The target is a DUF3862 domain-containing protein from Eubacteriaceae.

Target sequence: MTKAQYDKITNGMTYDQVKQIIGSDGSKLSESTYKDAQGNTVNVQIFYWQGNGSSDSNANITFQGNTVASKSSYGLK

Starting nanobody, numbered sequentially along the chain: QVQLVQSGGGLVQAGGSLRLSCAASVRSAIIQIMGWYRQAPGKQRELVADIYDEGNTVYADSGKGRFTISRDNAKNTVYLQMNRLKPEDTAVYYCHAVYVYGKPKEAWGQGTQVTVSS

Folding the sequences together gives this model.
């Protein structure tokens, strides 16, 4: 993942939209759930992609209910 | 490896407040996410809140409006302020971190009991 690709990712995007921007699947780092105000189970997943910088470069993206809720990166170019 | 050391749990009356703390021991690791999960007896562990190194937060609905996550990056410490506690908040609370050491890795705290009496 490049910095330009990372910058295109916004809250509300689906996983498939993110995959289309990056051109590859992420690696699932974490999965959990919680109950929403209506009692429904909401799935929370954290995926990461290797960055195009040093070996430590990466981005992670949290999906809440199948859409982007937050993101973080390190070392992207 | 990152080790997470938790403090601040305990017994509190309904309507009360608690603040949980979790300090990371780091040796040149970048900690991208810190957060809190909880597990009540007989239930699956669930997200409470995450906070990113950039300051973004994610909250589960159950504590939204009552719980506040914050982070001190200089101390690599995450806090959970829990207000207006209810008996259904009773659980073991676990600190969680996502950090980079070669590649992304997770760390978990030892857990701290929070008990809210009616």
């Amino acid at each position: 993942m490049t910095k330009a690709q990372y910058d295109k990712i916004t809250n509300g995007m689906t996983y498939d939209q993110v995959k289309q921007i990056i051109g590859s699947d992420g690696s699932k780092l974490s999965e959990s759930t919680y109950k929403d105000a209506q009692g429904n189970t909401v799935n929370v997943q954290i995926f990461y992609w290797q960055g195009n910088g040093s070996s430590d470069s990466n981005a992670n993206i949290t999906f809440q209910g199948n859409t982007v809720a937050s993101k973080s990166s390190y070392g992207l170019k | 490896q990152v080790q997470l050391v938790q403090s601040g749990g305990g017994l509190v009356q309904a309507g009360g407040s608690l603040r949980l703390s979790c300090a990371a021991s780091v040796r040149s690791a970048i900690i991208q996410i810190m957060g809190w999960y909880r597990q009540a007896p007989g239930k699956q562990r669930e997200l409470v809140a995450d906070i990113y190194d950039e300051g973004n937060t994610v909250y589960a609905d159950s504590g939204k409006g009552r719980f506040t996550i914050s982070r001190d990056n200089a101390k690599n410490t995450v806090y959970l302020q829990m207000n207006r506690l209810k008996p259904e908040d009773t659980a073991v609370y676990y600190c969680h971190a996502v950090y980079v050491y070669g590649k992304p890795k997770e760390a978990w705290g030892q857990g701290t009991q929070v008990t809210v009496s009616s």

All structures and effects on binding here are computed predictions, not measurements.

Problem 1. Is I30->K + G102->S predicted to make this nanobody a better binder?

Solution. No, it is about the same, and the starting sequence remains the working design. In CDR1, lysine rests against target Y74 as isoleucine did. In CDR3, serine grazes target S55, while the backbone hydrogen bond from position 102 to target D56 disappears, as does binder V100's contact with that residue.

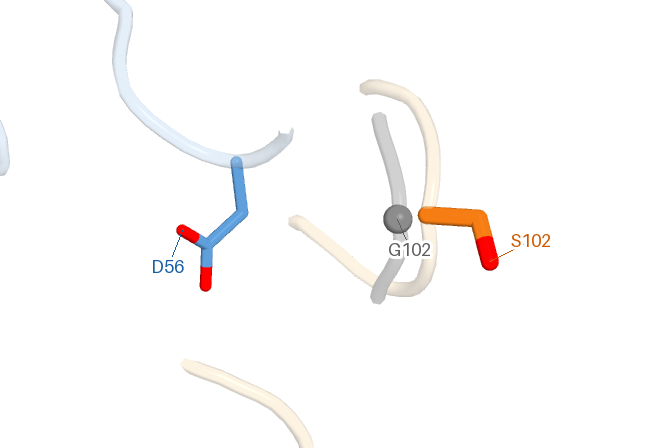
G102->S near target D56, with the old side chain gray, the new one orange and target residues blue. Throughout, dashed lines are the polar contacts of just the one model drawn; the discussion ignores those that don't recur across predictions.

Problem 2. In the model, does E54->L + V98->A tighten or loosen the complex?

Solution. It loosens the complex, leaving no reliable pose. E54 in CDR2 only skimmed the target, whereas V98 in CDR3 lay against target L29. Alanine may be too short for that hydrophobic contact, though either substitution could be responsible.

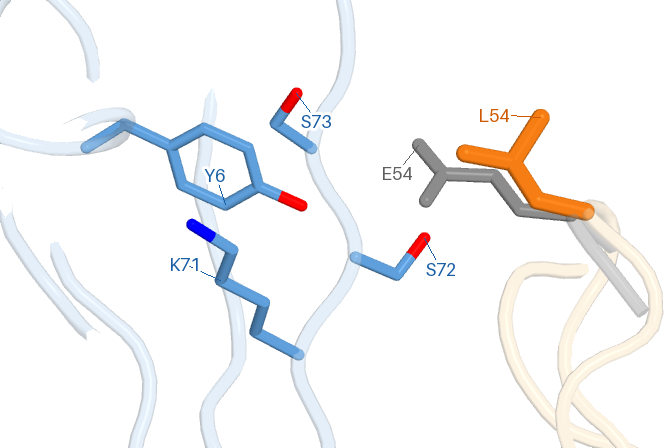
E54->L laid onto the earlier design's pose, beside target Y6, K71, S72 and S73.

Problem 3. Predict the effect of Y52->H + V100->I + E106->D on complex formation.

Solution. It is predicted to be essentially unaffected. Histidine in CDR2 keeps tyrosine's hydrogen bond to target T62 and adds others along target S70 to S72. In CDR3, isoleucine reaches beyond target D56 to Y48 and N58, but the shorter aspartate loses the bond to target S30. Binder D53 and N56 also lose bonds to target serines, so gains and losses may cancel.

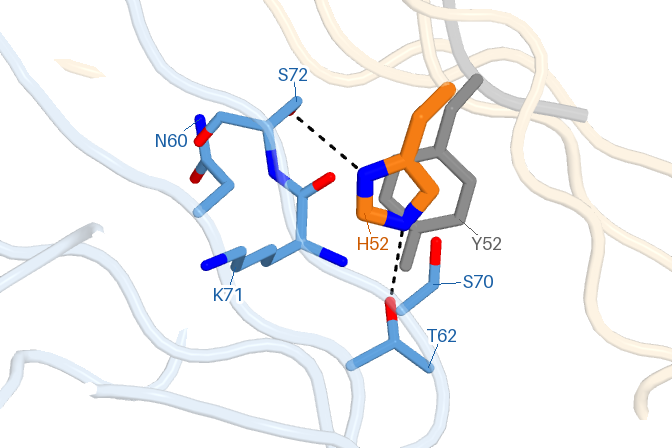
Y52->H with target N60, T62 and S70 to S72.

Problem 4. Is the Q32->T + P104->Y + E106->S variant a stronger predicted binder than the working design?

Solution. No, weaker, and its placement is uncertain. Q32 in CDR1 hydrogen-bonded to target N58 and N60. In CDR3, P104 nestled against target L29, Y48 and N58, and E106 bonded to target S30. The shorter polar side chains may fall short, or tyrosine may crowd the proline's site.

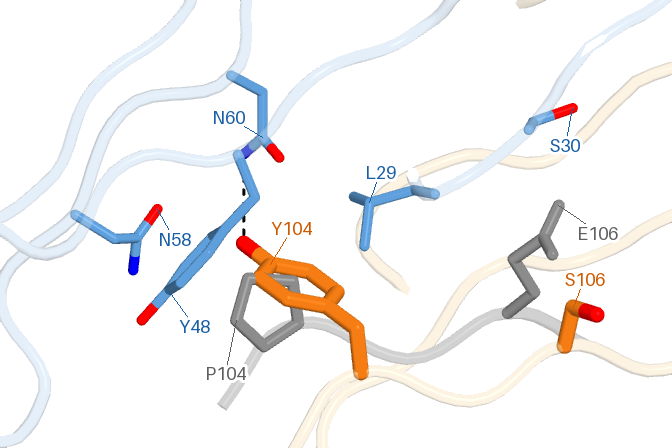
P104->Y + E106->S with target L29, S30, Y48, N58 and N60.

Problem 5. State how I30->S + V98->R alters the modelled interaction.

Solution. It leaves the interaction about as strong. Serine gives up target Y74, while arginine keeps valine's contact with target L29, presumably through its aliphatic stem, and bonds to that residue's backbone. Elsewhere, CDR2 gains contacts with target T62 and S72 as the framework loses those with target S32 and T33.

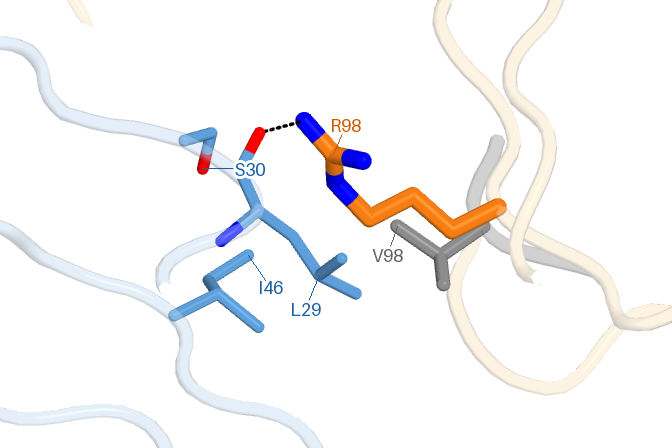
V98->R with target L29, S30 and I46.

Problem 6. Is I33->T + D53->V + G102->N expected to weaken the interaction?

Solution. Yes, it weakens it, and no dependable pose emerges. I33 in CDR1 covered target I46, a hydrophobic partner that probably suits threonine less. Valine cannot reproduce the side-chain hydrogen bond from CDR2's D53 to target S72, and asparagine may disturb the backbone bond from G102 to target D56. Their separate costs are unknown.

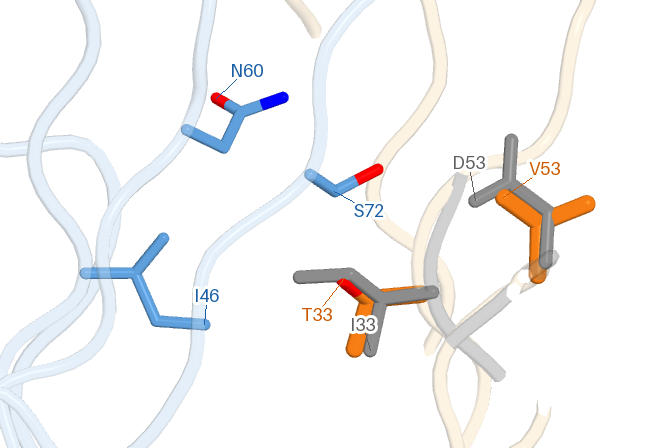
I33->T + D53->V with target I46, N60 and S72.

Problem 7. Does I31->V + E54->G make a better predicted binder?

Solution. No, it is much the same. Neither isoleucine nor valine at CDR1 position 31 touches the target consistently, and glycine removes only glutamate's glancing contacts with target Y6 and K71 to S73.

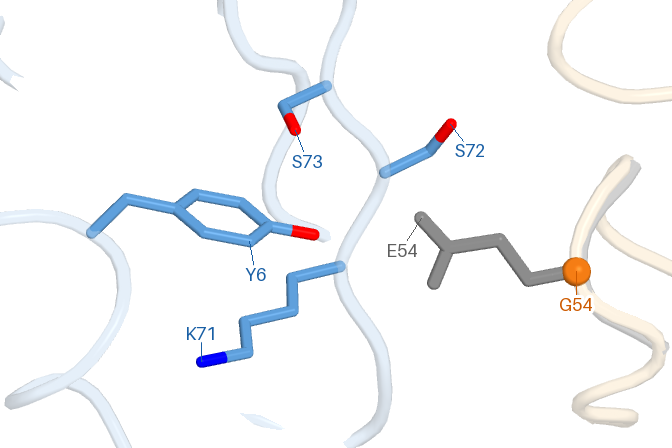
E54->G with target Y6, K71, S72 and S73.

Problem 8. Does D53->P + E106->Q tighten or loosen the modelled complex?

Solution. Neither; it holds about as well. Proline loses the hydrogen bond to target S72, suggesting that this bond is dispensable. Glutamine trades glutamate's contacts with target L29 and S30 for a hydrogen bond to the L29 backbone.

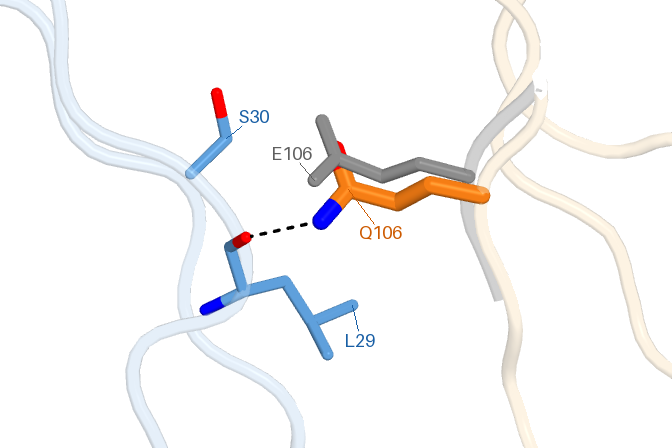
E106->Q with target L29 and S30.

Problem 9. Predict the effect of Q32->T + V58->T + V98->Y on complex formation.

Solution. Complex formation is predicted to be disfavoured, with no trustworthy pose. V58 in CDR2 only brushed target Q64, A69 and S70. Tyrosine may fit poorly where V98 met target L29, and T32 may miss target N58 and N60. Q32->T also appears in round 4, which makes it a suspect, but neither round isolates it.

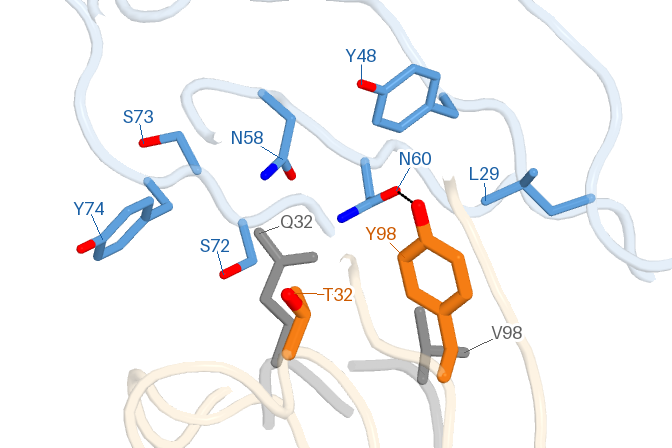
Q32->T + V98->Y with target residues including L29, Y48, N58 and N60.

Problem 10. Is the D50->F + E54->N variant a stronger predicted binder than the working design?

Solution. Yes, far stronger, and it becomes the working design. D50 in CDR2 had no steady partner, whereas phenylalanine lies across target V44, I46 and T62. Covering this largely nonpolar patch with a ring is plausibly much better than holding a charge near it. Asparagine, in place of the loosely engaged glutamate, bonds to the target K71 backbone and leans on S72. Binder V58 also settles against target T62. Both substitutions may contribute.

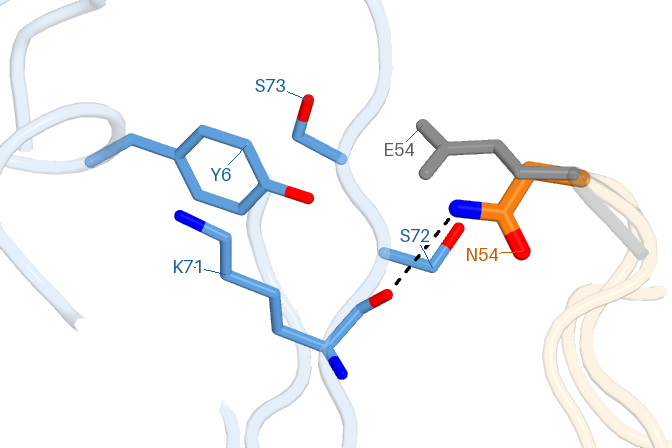
E54->N with target Y6, K71, S72 and S73.

Problem 11. State how Y52->M + V98->I alters the computed interaction.

Solution. The interaction is enhanced, and both substitutions join the working design. Methionine still lies along target S70 to S72, though it gives up tyrosine's contact with target N60 and bond to T62. Binder N56 regains a bond to target S70 lost in round 10. V98 had come to only graze target L29, and the larger isoleucine restores that packing. A closer fit at either site could explain the gain.

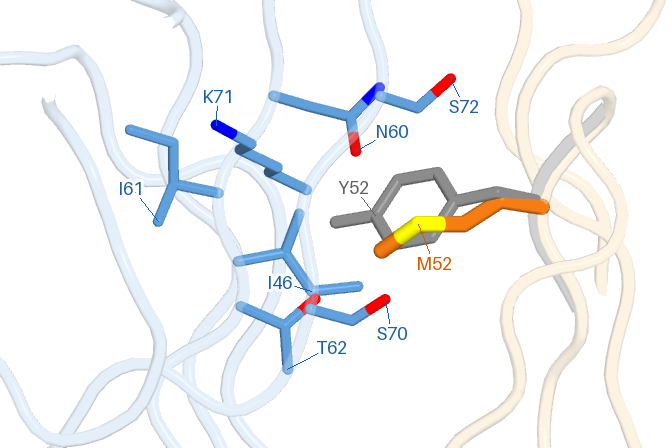
Y52->M with target residues including N60, T62 and S70 to S72.

Problem 12. Does I30->N + G102->R weaken the predicted interaction?

Solution. No, it is essentially unaffected, and the working design stands. Neither I30 nor G102 has a steady partner at this stage, and their replacements only brush target Y74 and D56, respectively.

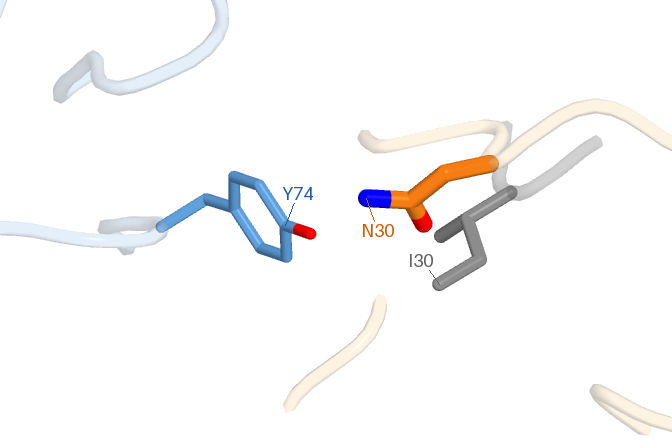
I30->N with target Y74.

Problem 13. Is I30->N + G102->R + E106->L expected to make a better binder?

Solution. No, a worse one. Only E106->L distinguishes this variant from round 12, so it accounts for the decline in this background. Glutamate had no steady target contact, leucine merely skims target L29, and positions 30 and 102 stay unengaged. The contacts do not explain the loss.

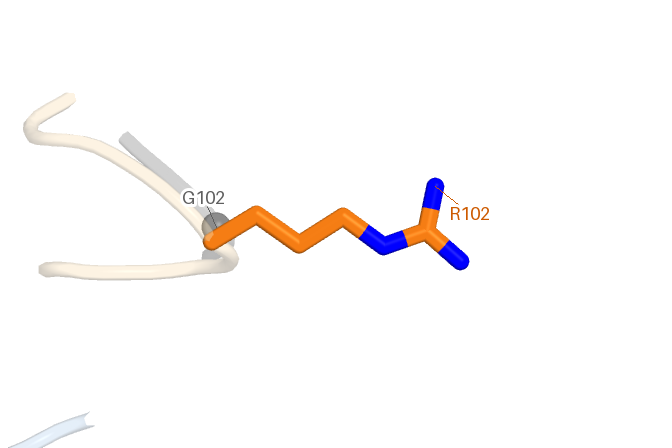
G102->R, with no target residue close enough to be drawn.

Problem 14. In the model, does N56->L + V58->I + Y59->L tighten or loosen the complex?

Solution. It loosens the complex greatly. All three lie in CDR2. L56 touches target S70 but cannot make asparagine's hydrogen bonds to that serine and the K71 backbone. I58 meets target T62 as valine did, while L59 loses the backbone bond to target Q64. The missing polar contacts are the likely cost.

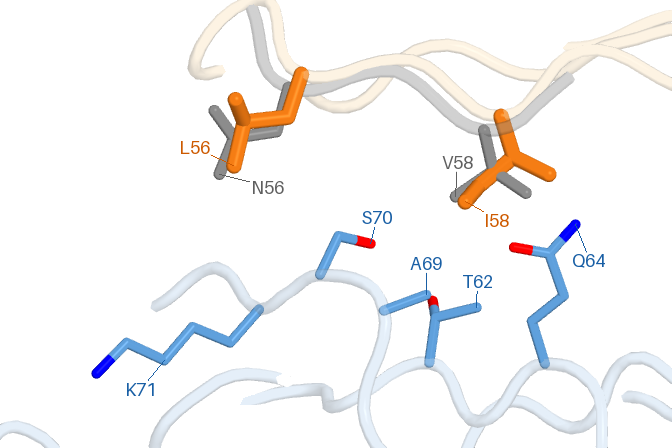
N56->L + V58->I with target T62, Q64, A69, S70 and K71.

Problem 15. Predict the effect of F50->D + M52->Y on complex formation.

Solution. Complex formation is predicted to be strongly disfavoured. Aspartate hardly reaches target I46 and abandons V44 and T62. Tyrosine recovers its bond to target T62, but binder L47 loses its backbone pairing with target T33, and binder N56 its bond to target S70. Since Y52 does well alongside F50 in round 10, losing the phenylalanine is probably the larger cost.

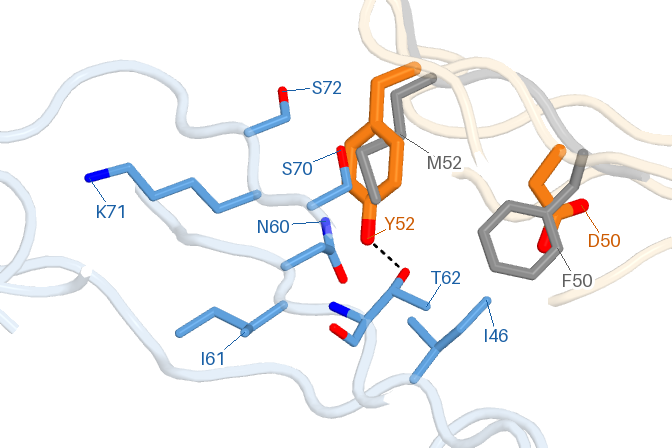
F50->D + M52->Y with target residues including I46, N60, T62 and S70 to S72.

Problem 16. Is the I33->L + N54->S + Y59->V variant computed to bind more strongly than the working design?

Solution. No, far more weakly, and it cannot be placed reliably. I33 sat against target I46 and N60, N54 bonded to the target K71 backbone, and Y59's backbone bonded to target Q64. Altered branching at 33, shorter reach at 54 or loss of the ring at 59 could each matter.

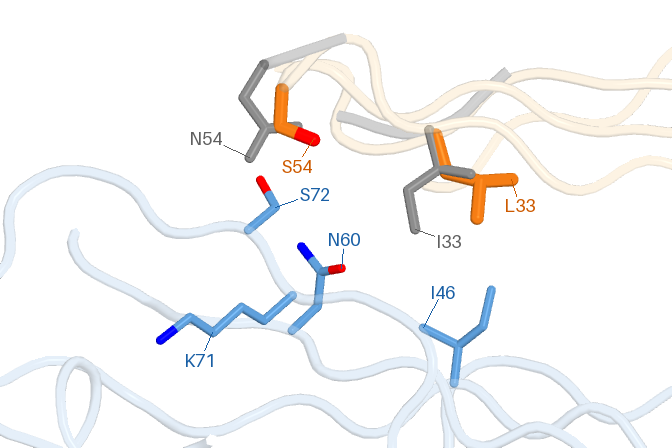
I33->L + N54->S with target I46, N60, K71 and S72.

Problem 17. State how Y59->W + P104->L alters the modelled interaction.

Solution. The interaction is diminished. Tryptophan preserves the backbone bond to target Q64. Leucine keeps proline's contact with target L29 but loses Y48, and binder I98 slips off target L29. This suggests that the rigid proline helps position CDR3, although tryptophan may share the blame.

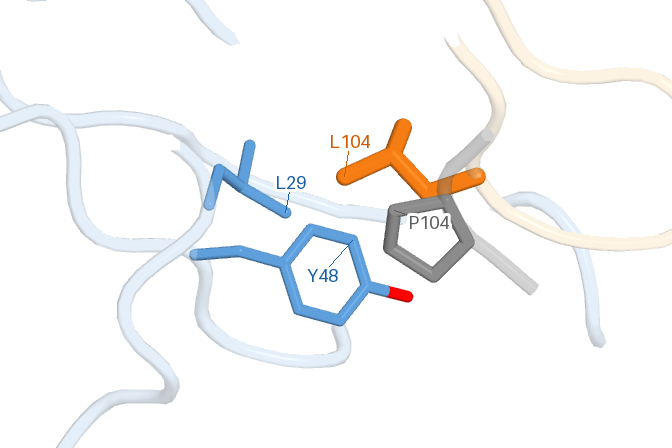
P104->L with target L29 and Y48.

Problem 18. Does I30->N + V100->N + G102->R weaken the predicted interaction?

Solution. No, the interaction tightens, and all three substitutions are kept. Position 30 stays unengaged, and N100 drops valine's faint contacts with target Y48 and N58. Unlike glycine, R102 rests on target S55 and bonds through its backbone to target Y48. Binder Y101 also gains a backbone bond to that tyrosine and meets target D56. Only V100->N separates this variant from round 12, so it makes the difference in this background, perhaps by letting CDR3 rearrange.

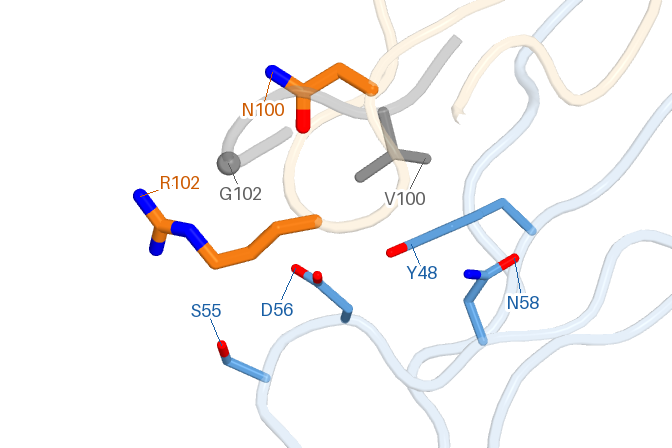
V100->N + G102->R with target Y48, S55, D56 and N58.

The best design overall comes from round 18 and is predicted to bind far better than the start. It carries I30->N + D50->F + Y52->M + E54->N + V98->I + V100->N + G102->R.

Final sequence: QVQLVQSGGGLVQAGGSLRLSCAASVRSANIQIMGWYRQAPGKQRELVAFIMDNGNTVYADSGKGRFTISRDNAKNTVYLQMNRLKPEDTAVYYCHAIYNYRKPKEAWGQGTQVTVSS

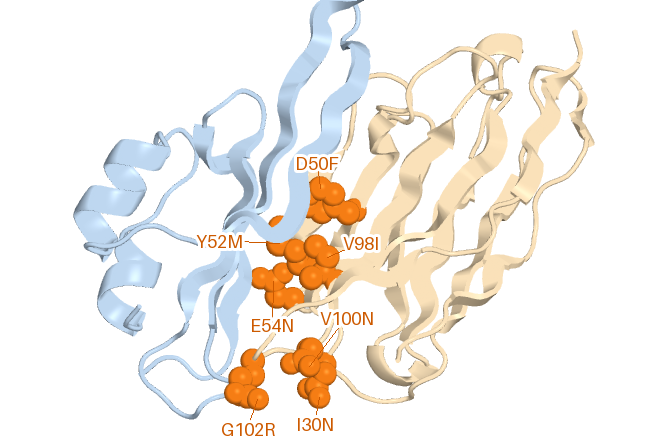
The final complex, with the target pale blue, the binder pale orange and side chains that differ from the start as orange spheres.

The predictions favor a binder that covers the target's exposed strands with nonpolar side chains: an aromatic F50 over target V44, I46 and T62, I33 against target I46, and M52 along target S70 to S72. In CDR3 they favor I98 against target L29 and proline at 104 against target L29 and Y48. The framework extends the interface, with binder L47 pairing with the target T33 backbone and binder A60 and D61 resting on target Y34.

Around this core, the predictions favor hydrogen bonds involving backbone atoms. Binder asparagines 54 and 56 reach the target K71 backbone, and an aromatic residue at 59 accompanies the bond to target Q64. Asparagine at 100, tested together with N30 and R102, appears to help CDR3 bond to target Y48. Binder position 30 tolerates varied side chains.

The models argue against aspartate at binder position 50 and leucine at 106. On the weaker evidence of combined substitutions, they also discourage shortening Q32, replacing I33 or P104, putting alanine or tyrosine at 98, and using aliphatic side chains at 56 and 59.